# Designing a nanobody against a redoxin domain-containing protein

Our target is a redoxin domain-containing protein from Flavobacterium profundi.

Target sequence: MHSKMKNNFILVFLLCNFCWSQNFDEGTGLSKLNVGDTIPEFKFTNLEGHLINSTEYSGKYIYINFFATWCEPCIREMKLIEKDIWEIHKSNSNFIILSFGREDTDDDIKKFINQRKFTFPIFPDKDRTIYNLFAVSFIPRNYIINPEGIIIYSEGGFYKEEFEKMKEKLNLLLSK

Starting nanobody, numbered sequentially along the chain: EVQLVESGGGLVQAGGSLRLSCVASGITISSHAMAWYRQPPGNERDWVATIKGGSTKYADSVKGRFTVSRDNAKNTLYLQMNSLEPEDTATYYCWDSWLDIWGQGTLVTVSS

Folding the sequences together gives this model.
Amino acid sequence: MHSKMKNNFILVFLLCNFCWSQNFDEGTGLSKLNVGDTIPEFKFTNLEGHLINSTEYSGKYIYINFFATWCEPCIREMKLIEKDIWEIHKSNSNFIILSFGREDTDDDIKKFINQRKFTFPIFPDKDRTIYNLFAVSFIPRNYIINPEGIIIYSEGGFYKEEFEKMKEKLNLLLSK
Amino acid sequence: EVQLVESGGGLVQAGGSLRLSCVASGITISSHAMAWYRQPPGNERDWVATIKGGSTKYADSVKGRFTVSRDNAKNTLYLQMNSLEPEDTATYYCWDSWLDIWGQGTLVTVSS
Repeated sequence: MHSKMKNNFILVFLLCNFCWSQNFDEGTGLSKLNVGDTIPEFKFTNLEGHLINSTEYSGKYIYINFFATWCEPCIREMKLIEKDIWEIHKSNSNFIILSFGREDTDDDIKKFINQRKFTFPIFPDKDRTIYNLFAVSFIPRNYIINPEGIIIYSEGGFYKEEFEKMKEKLNLLLSK
Repeated sequence: EVQLVESGGGLVQAGGSLRLSCVASGITISSHAMAWYRQPPGNERDWVATIKGGSTKYADSVKGRFTVSRDNAKNTLYLQMNSLEPEDTATYYCWDSWLDIWGQGTLVTVSS
């Protein structure tokens, strides 16, 4: 008889009960980077062909969003990102949004921006080069990176309750 | 006022053990990802260990020697450090991911 009480500690069951949306990626291997990890330096090219290094954003809170132009849940989330995050915080010099279209081409992103009129920064990630640093599968995905490059928030999928928590977190961090 | 206060540092001989505590006030930490970092003298701050939910992660240099844990009833994060080496000498910092806040640190000195 293995120690049932030790194997059935409430803490163990409570930890398993935290398999709801925000913890679904943790321990599954679907997210390569997790809260507490430092993001690697990465480079990407904007729609005008200019090379951008992620270190240009050092010292800021960075909201990284991964989507695809065909992804309906991503688009619903991005409408909320525009209204409830970007419109509120876009003038804060300590904050930026970087949104990457996983496997979308330059033309896909150009058409998307023209059609949807989102005003936060949106970039192609046609070869998954940026996405593959962070995760294995699933979109949308959102990460918040602190000024030192540490991930302080990570969520896969779109869930309204998690969006509201993330919004509250950003409001607290950026209201200074 | 939200604060993280580390304690339990001190002077210890190589091979010894210490238990660090990080008491949170003004915030409940039970569901937060939290971490320990350390800054050796004259060097940059290094990640040591992270706890989130039931999952823990460790830097390669401390695996098998250090254990991070949390006592929700006491609102306290712990770092149990065993088999200490002189290279573990550093100021140890507690970090809370939700508010992105740090404690003031506690000095650990490991003598040979």

Every structure and every effect on binding here is a computed prediction, not a laboratory measurement.

## The binder's loops and the target surface

We begin with two mutations in the binder, Ala33Leu and Leu99Ala. Ala33, in CDR1, rests on target Val35, while Leu99, in CDR3, grazes target Lys169 and Leu173. The predicted verdict is that the pair destabilizes binding, so the starting design remains our reference, the best so far. Leu33 still meets Val35, and Ala99 makes a backbone hydrogen bond to target Lys176, but binder Trp95 loses Val35. Crowding at 33 or lost bulk at 99 could be responsible.

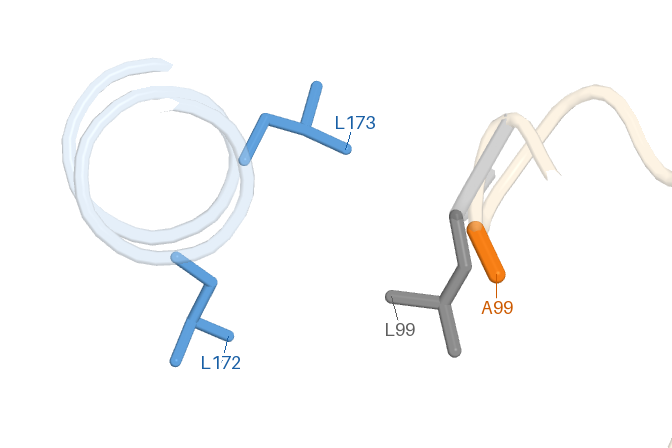
Leu99Ala near target Leu172 and Leu173, with the old side chain gray, the new one orange and target residues blue. In every panel, a dashed line is a polar contact in that particular model; the text goes by what most predictions agree on, which may be fewer bonds.

Next comes Lys57Arg in CDR2, where the lysine forms a salt bridge with target Asp37. This variant is predicted to gain a great deal of affinity and becomes the reference. Arginine keeps the bridge, lies against target Asn34 and hydrogen-bonds to the backbone of Val35, while binder Lys52 gains a bridge to target Glu155. The broad guanidinium group probably helps by serving several partners at once.

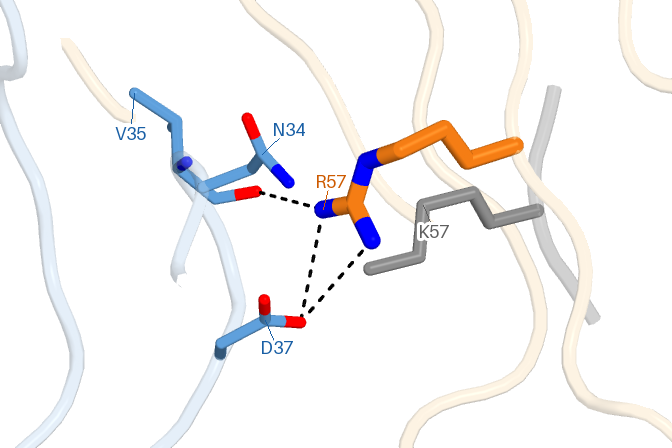
Lys57Arg with target Asn34, Val35 and Asp37.

## CDR3 and the target's C-terminal helix

Now take Ser97Tyr, Leu99Val and Ile101Thr. In the reference, Ser97 and Leu99 touch target Ile152 and Leu172 and make backbone hydrogen bonds to Lys169 and Lys176, respectively; Ile101 brushes Lys176. On evaluation, this binder is expected to bind far more weakly than the reference. It cannot be placed reliably on the target. Tyrosine may be too large for 97, though the trial does not isolate it.

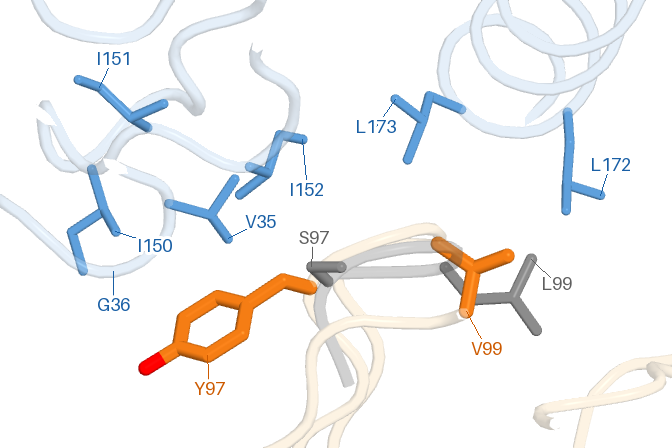
Ser97Tyr and Leu99Val near target Val35, Ile152 and Leu172.

We turn to Trp98Ile with Asp100Lys. Trp98 lies against target Lys165 and Lys169, and Asp100 hydrogen-bonds to target Tyr61 and Asn146. Here we have a binder that falls far short of the reference in modelled binding. No dependable arrangement emerges. Removing the broad ring or reversing the charge could each be costly.

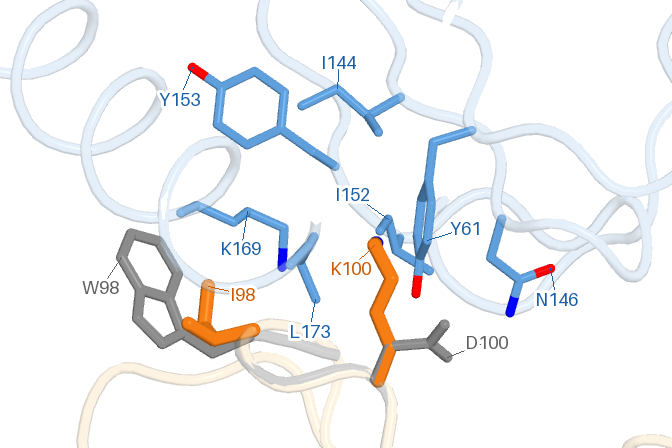
Trp98Ile and Asp100Lys laid onto the earlier pose, near target Tyr61, Asn146 and Lys169.

## Charged contacts and their neighbours

Arg57Thr replaces the side chain that engages target Asn34, Val35 and Asp37. The computed verdict is strongly destabilizing for binding. Threonine makes no lasting contact, and the binder's links to target Glu155 and Lys176 also disappear. It presumably lacks the reach and charge for this site.

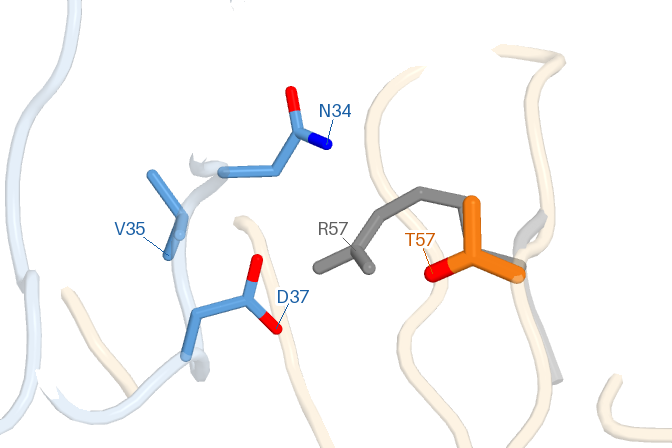
Arg57Thr with target Asn34, Val35 and Asp37.

Consider Lys52Ser, Ser97Phe and Leu99Phe. Lys52 bridges target Glu26 and Glu155, while Ser97 and Leu99 sit against target Ile152 and Leu172. The variant loses much of its predicted affinity. Its placement is uncertain, so we can only suspect the missing charge, the added bulk, or both.

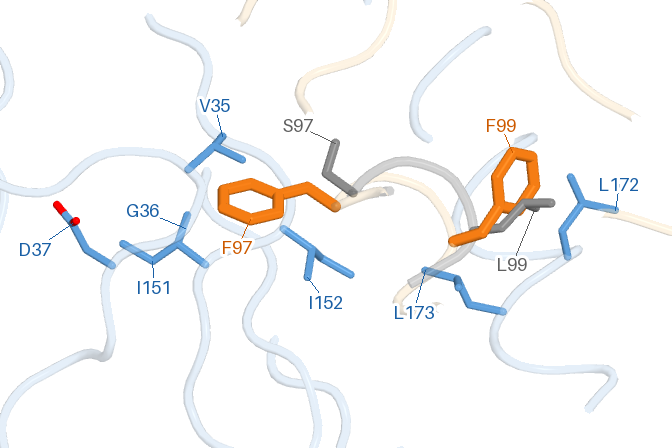
Ser97Phe and Leu99Phe laid onto the earlier pose, near target Val35, Ile152 and Leu172.

What about Asp100Glu, which lengthens the partner of target Tyr61 and Asn146 by one carbon? When we evaluate it, predicted binding is far weaker than the reference's. There is no trustworthy pose to inspect, but the charge is unchanged, which suggests that the site depends on aspartate's exact reach.

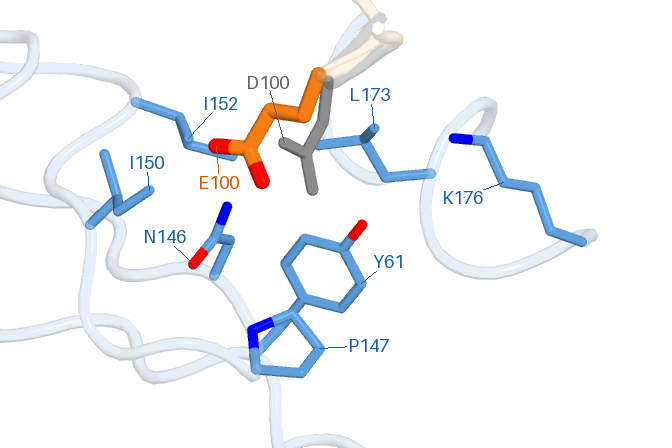
Asp100Glu laid onto the earlier pose, near target Tyr61 and Asn146.

Leu99Asn puts an amide where leucine touches target Leu172 and makes a backbone hydrogen bond to Lys176. The binder carrying it is predicted to underperform the reference by a wide margin. Asn99 keeps neither contact and merely skims target Leu173. A polar group probably sits poorly beside these leucines.

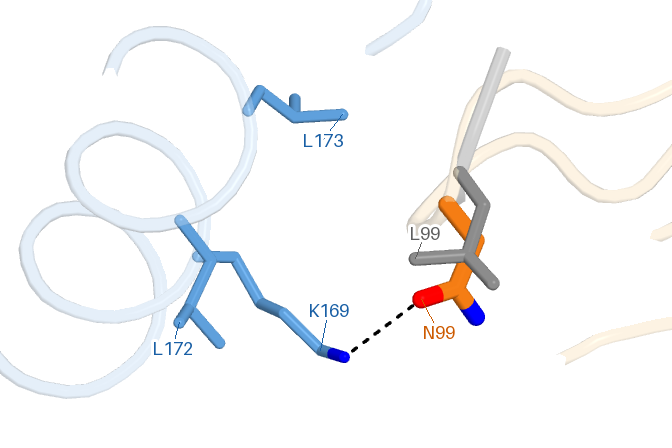
Leu99Asn with target Lys169, Leu172 and Leu173.

## The target strand from Ile152 to Glu155

Now we pair His32Tyr with Ser97Ala. His32, in CDR1, has no consistent partner, and Ser97 touches target Ile152 and Lys169. The change is predicted to stabilize binding, and both mutations enter the reference. Tyr32 settles against target Val35 and Tyr153 and hydrogen-bonds to Glu155 and the backbone of Ser154. Ala97 keeps serine's contacts, and binder Trp98 picks up Tyr153. The tyrosine's network is a plausible explanation, but alanine may contribute too.

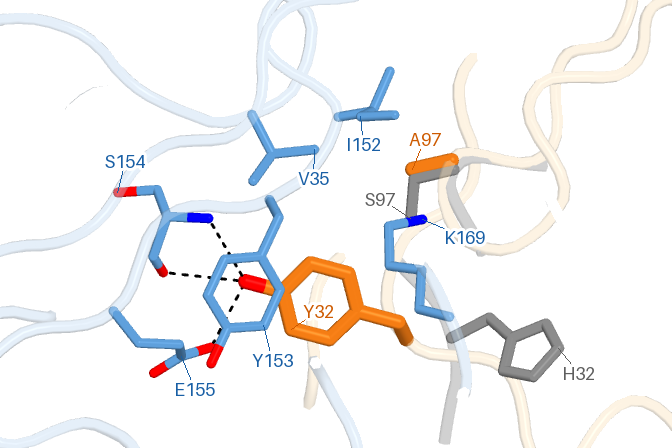
His32Tyr and Ser97Ala with target Val35, Ile152 through Glu155, and Lys169.

The next trial combines Ser55Asn and Ala97Ile. Ser55 only grazes target Glu26, while Ala97 contacts target Ile152 and Lys169. This variant's computed affinity drops sharply. Asn55 adds hydrogen bonds to target Gln22 and Asn23, and Ile97 reaches Val35, but its backbone bond to Lys169 is gone. Binder Arg45, Trp95 and Trp98 each lose a contact, so bulk at 97 may be displacing the binder.

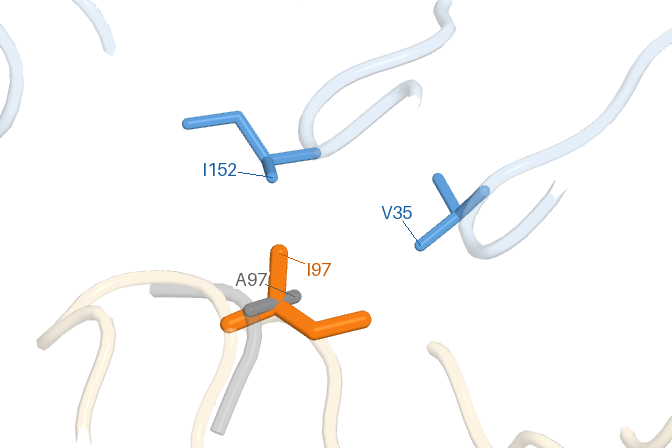
Ala97Ile with target Val35 and Ile152.

Then come Tyr32Ile and Arg57Tyr. Tyr32 holds target Tyr153 through Glu155, and Arg57 holds target Asn34, Val35 and Asp37. Evaluated together, they give far weaker modelled binding than the reference. The binder finds no convincing position, perhaps because two sets of polar contacts are disrupted at once.

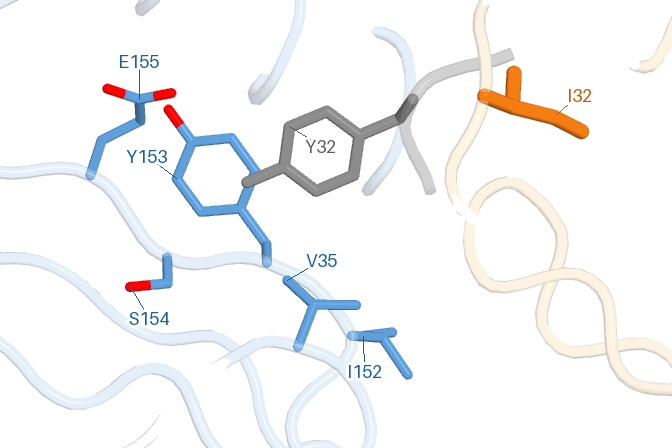
Tyr32Ile near target Val35, Tyr153 and Glu155.

Tyr32Phe with Leu99Ile removes the hydroxyl from the ring on that strand and reshapes the residue bonded to target Lys176. This binder trails far behind the reference in predicted binding. Ile99 keeps the backbone bond and touches target Leu172, but Phe32 has no stable contact, and binder Lys52 loses target Val35 and Glu155. The hydroxyl may anchor the ring, although we cannot exclude an effect of isoleucine.

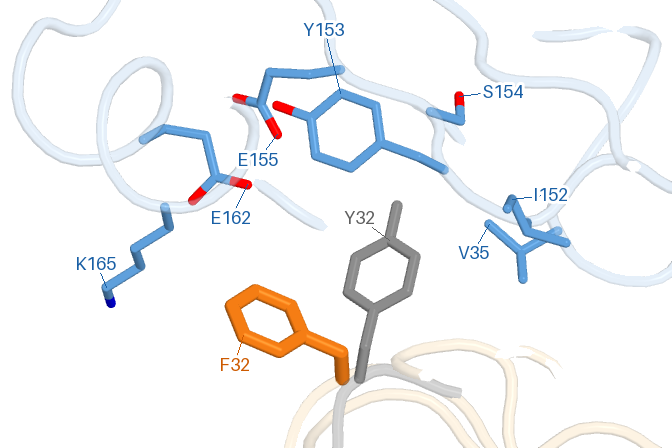
Tyr32Phe near target Tyr153, Ser154 and Glu155.

## CDR2 and the surrounding contacts

Take Lys52Arg with Arg57Ser. Lys52 pairs with target Glu26 and Glu155, and Arg57 with target Asp37. The modelled verdict is destabilizing for binding. Arg52 keeps Glu155 and reaches target Gln22 and Ser154, but Ser57 finds no regular partner, and binder Tyr32 loses its bond to Glu155. The new contacts apparently do not cover the losses.

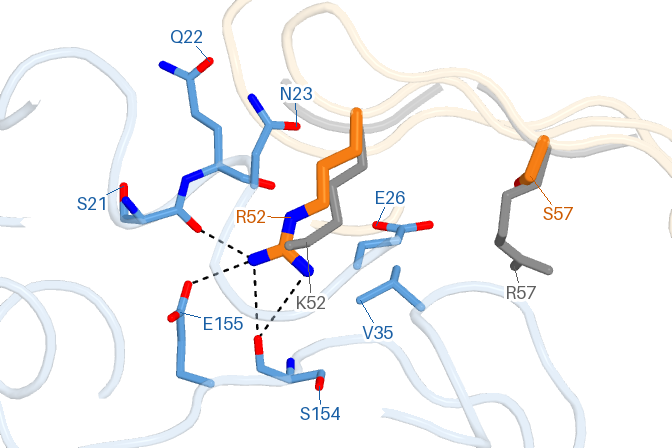
Lys52Arg and Arg57Ser near target Gln22, Glu26, Ser154 and Glu155.

Thr50Val and Ser55Tyr alter two light contacts, Thr50 with target Val35 and Gly36, and Ser55 with target Glu26. The variant is expected to keep about the same affinity, and the reference stays. Val50 still brushes Val35, Tyr55 lies on target Glu26 and Gly27, and binder Tyr32 and Trp98 reach target Trp20. The contacts do not explain why this brings no clear gain.

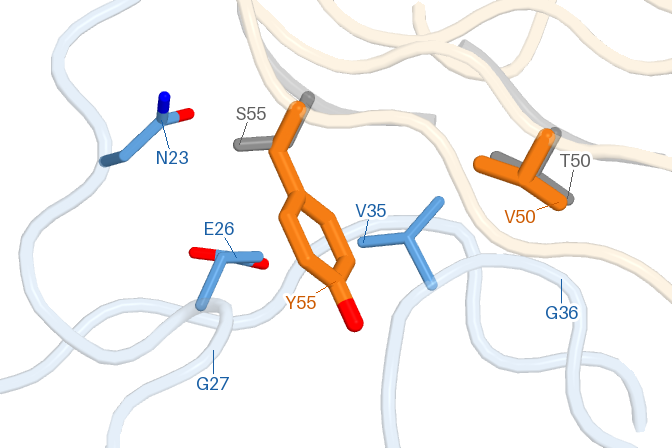
Thr50Val and Ser55Tyr near target Glu26, Gly27 and Val35.

Now consider Ser31Gln, Ser55His and Leu99Val. Ser31 has no persistent contact, Ser55 skims target Glu26, and Leu99 makes its backbone bond to target Lys176. The binder carrying all three is predicted to outperform the reference and takes its place. Gln31 remains free, His55 rests on Glu26, and Val99 gives up the bond, just brushing target Lys169, Leu172 and Leu173. Histidine may help, but the contacts single out no cause.

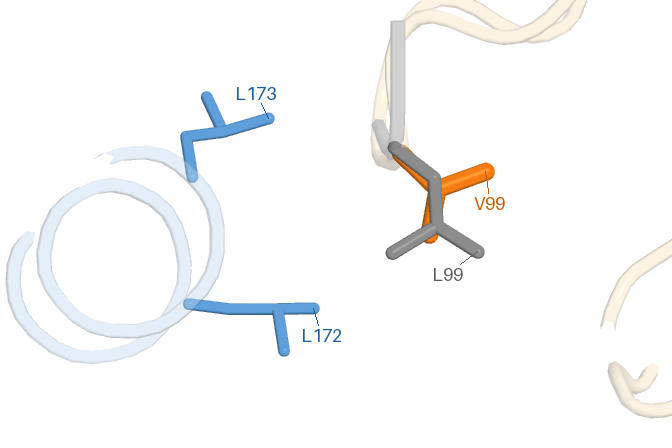
Leu99Val with target Leu172 and Leu173.

Arg57Tyr and Asp100Phe put rings in place of the residues bonded to target Asp37 and to target Tyr61 and Asn146. On evaluation, computed binding is far weaker than the reference's. No credible complex emerges, plausibly because tyrosine cannot form the salt bridge and phenylalanine cannot form the side-chain hydrogen bonds.

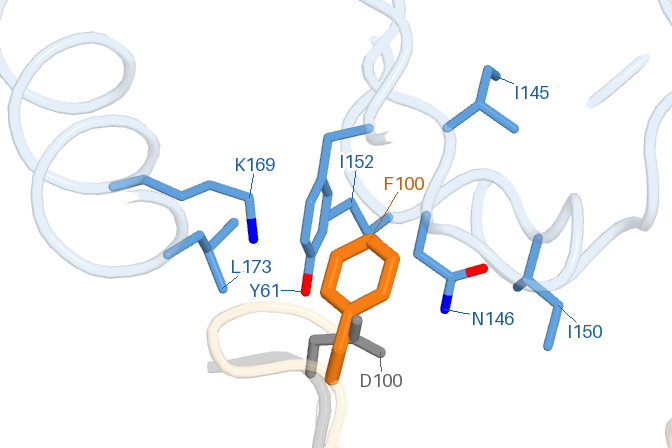
Asp100Phe laid onto the earlier pose, near target Tyr61, Asn146 and Ile152.

## The whole interface

The best design carries Ser31Gln, His32Tyr, Ser55His, Lys57Arg, Ser97Ala and Leu99Val. It has a confidently modelled interface and is predicted to bind far better than the start.

Final sequence: EVQLVESGGGLVQAGGSLRLSCVASGITISQYAMAWYRQPPGNERDWVATIKGGHTRYADSVKGRFTVSRDNAKNTLYLQMNSLEPEDTATYYCWDAWVDIWGQGTLVTVSS

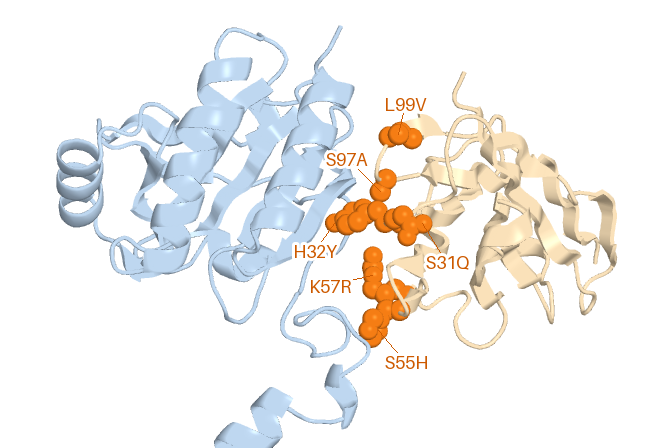
The final complex, with the target pale blue, the binder pale orange and the changed side chains as orange spheres.

So what does this target want? The predictions favor arginine at binder position 57, reaching target Asn34, Val35 and Asp37, and aspartate at 100, meeting target Tyr61 and Asn146. Single mutations support both. With less direct evidence, they favor tyrosine at 32 against the target strand and lysine at 52 between target Glu26 and Glu155.

In CDR3, they favor a small residue at 97, tryptophan at 98 and an aliphatic side chain such as valine or leucine at 99. Binder Tyr37, Trp95 and Trp102 cover the target patch around Gly36 and Ile150, though no trial varies them, and position 55 accepts some variety.

The predictions steer us away from short or uncharged residues at 57, bulk at 97, a polar amide at 99, losing the hydroxyl at 32, and replacing Asp100, even with glutamate.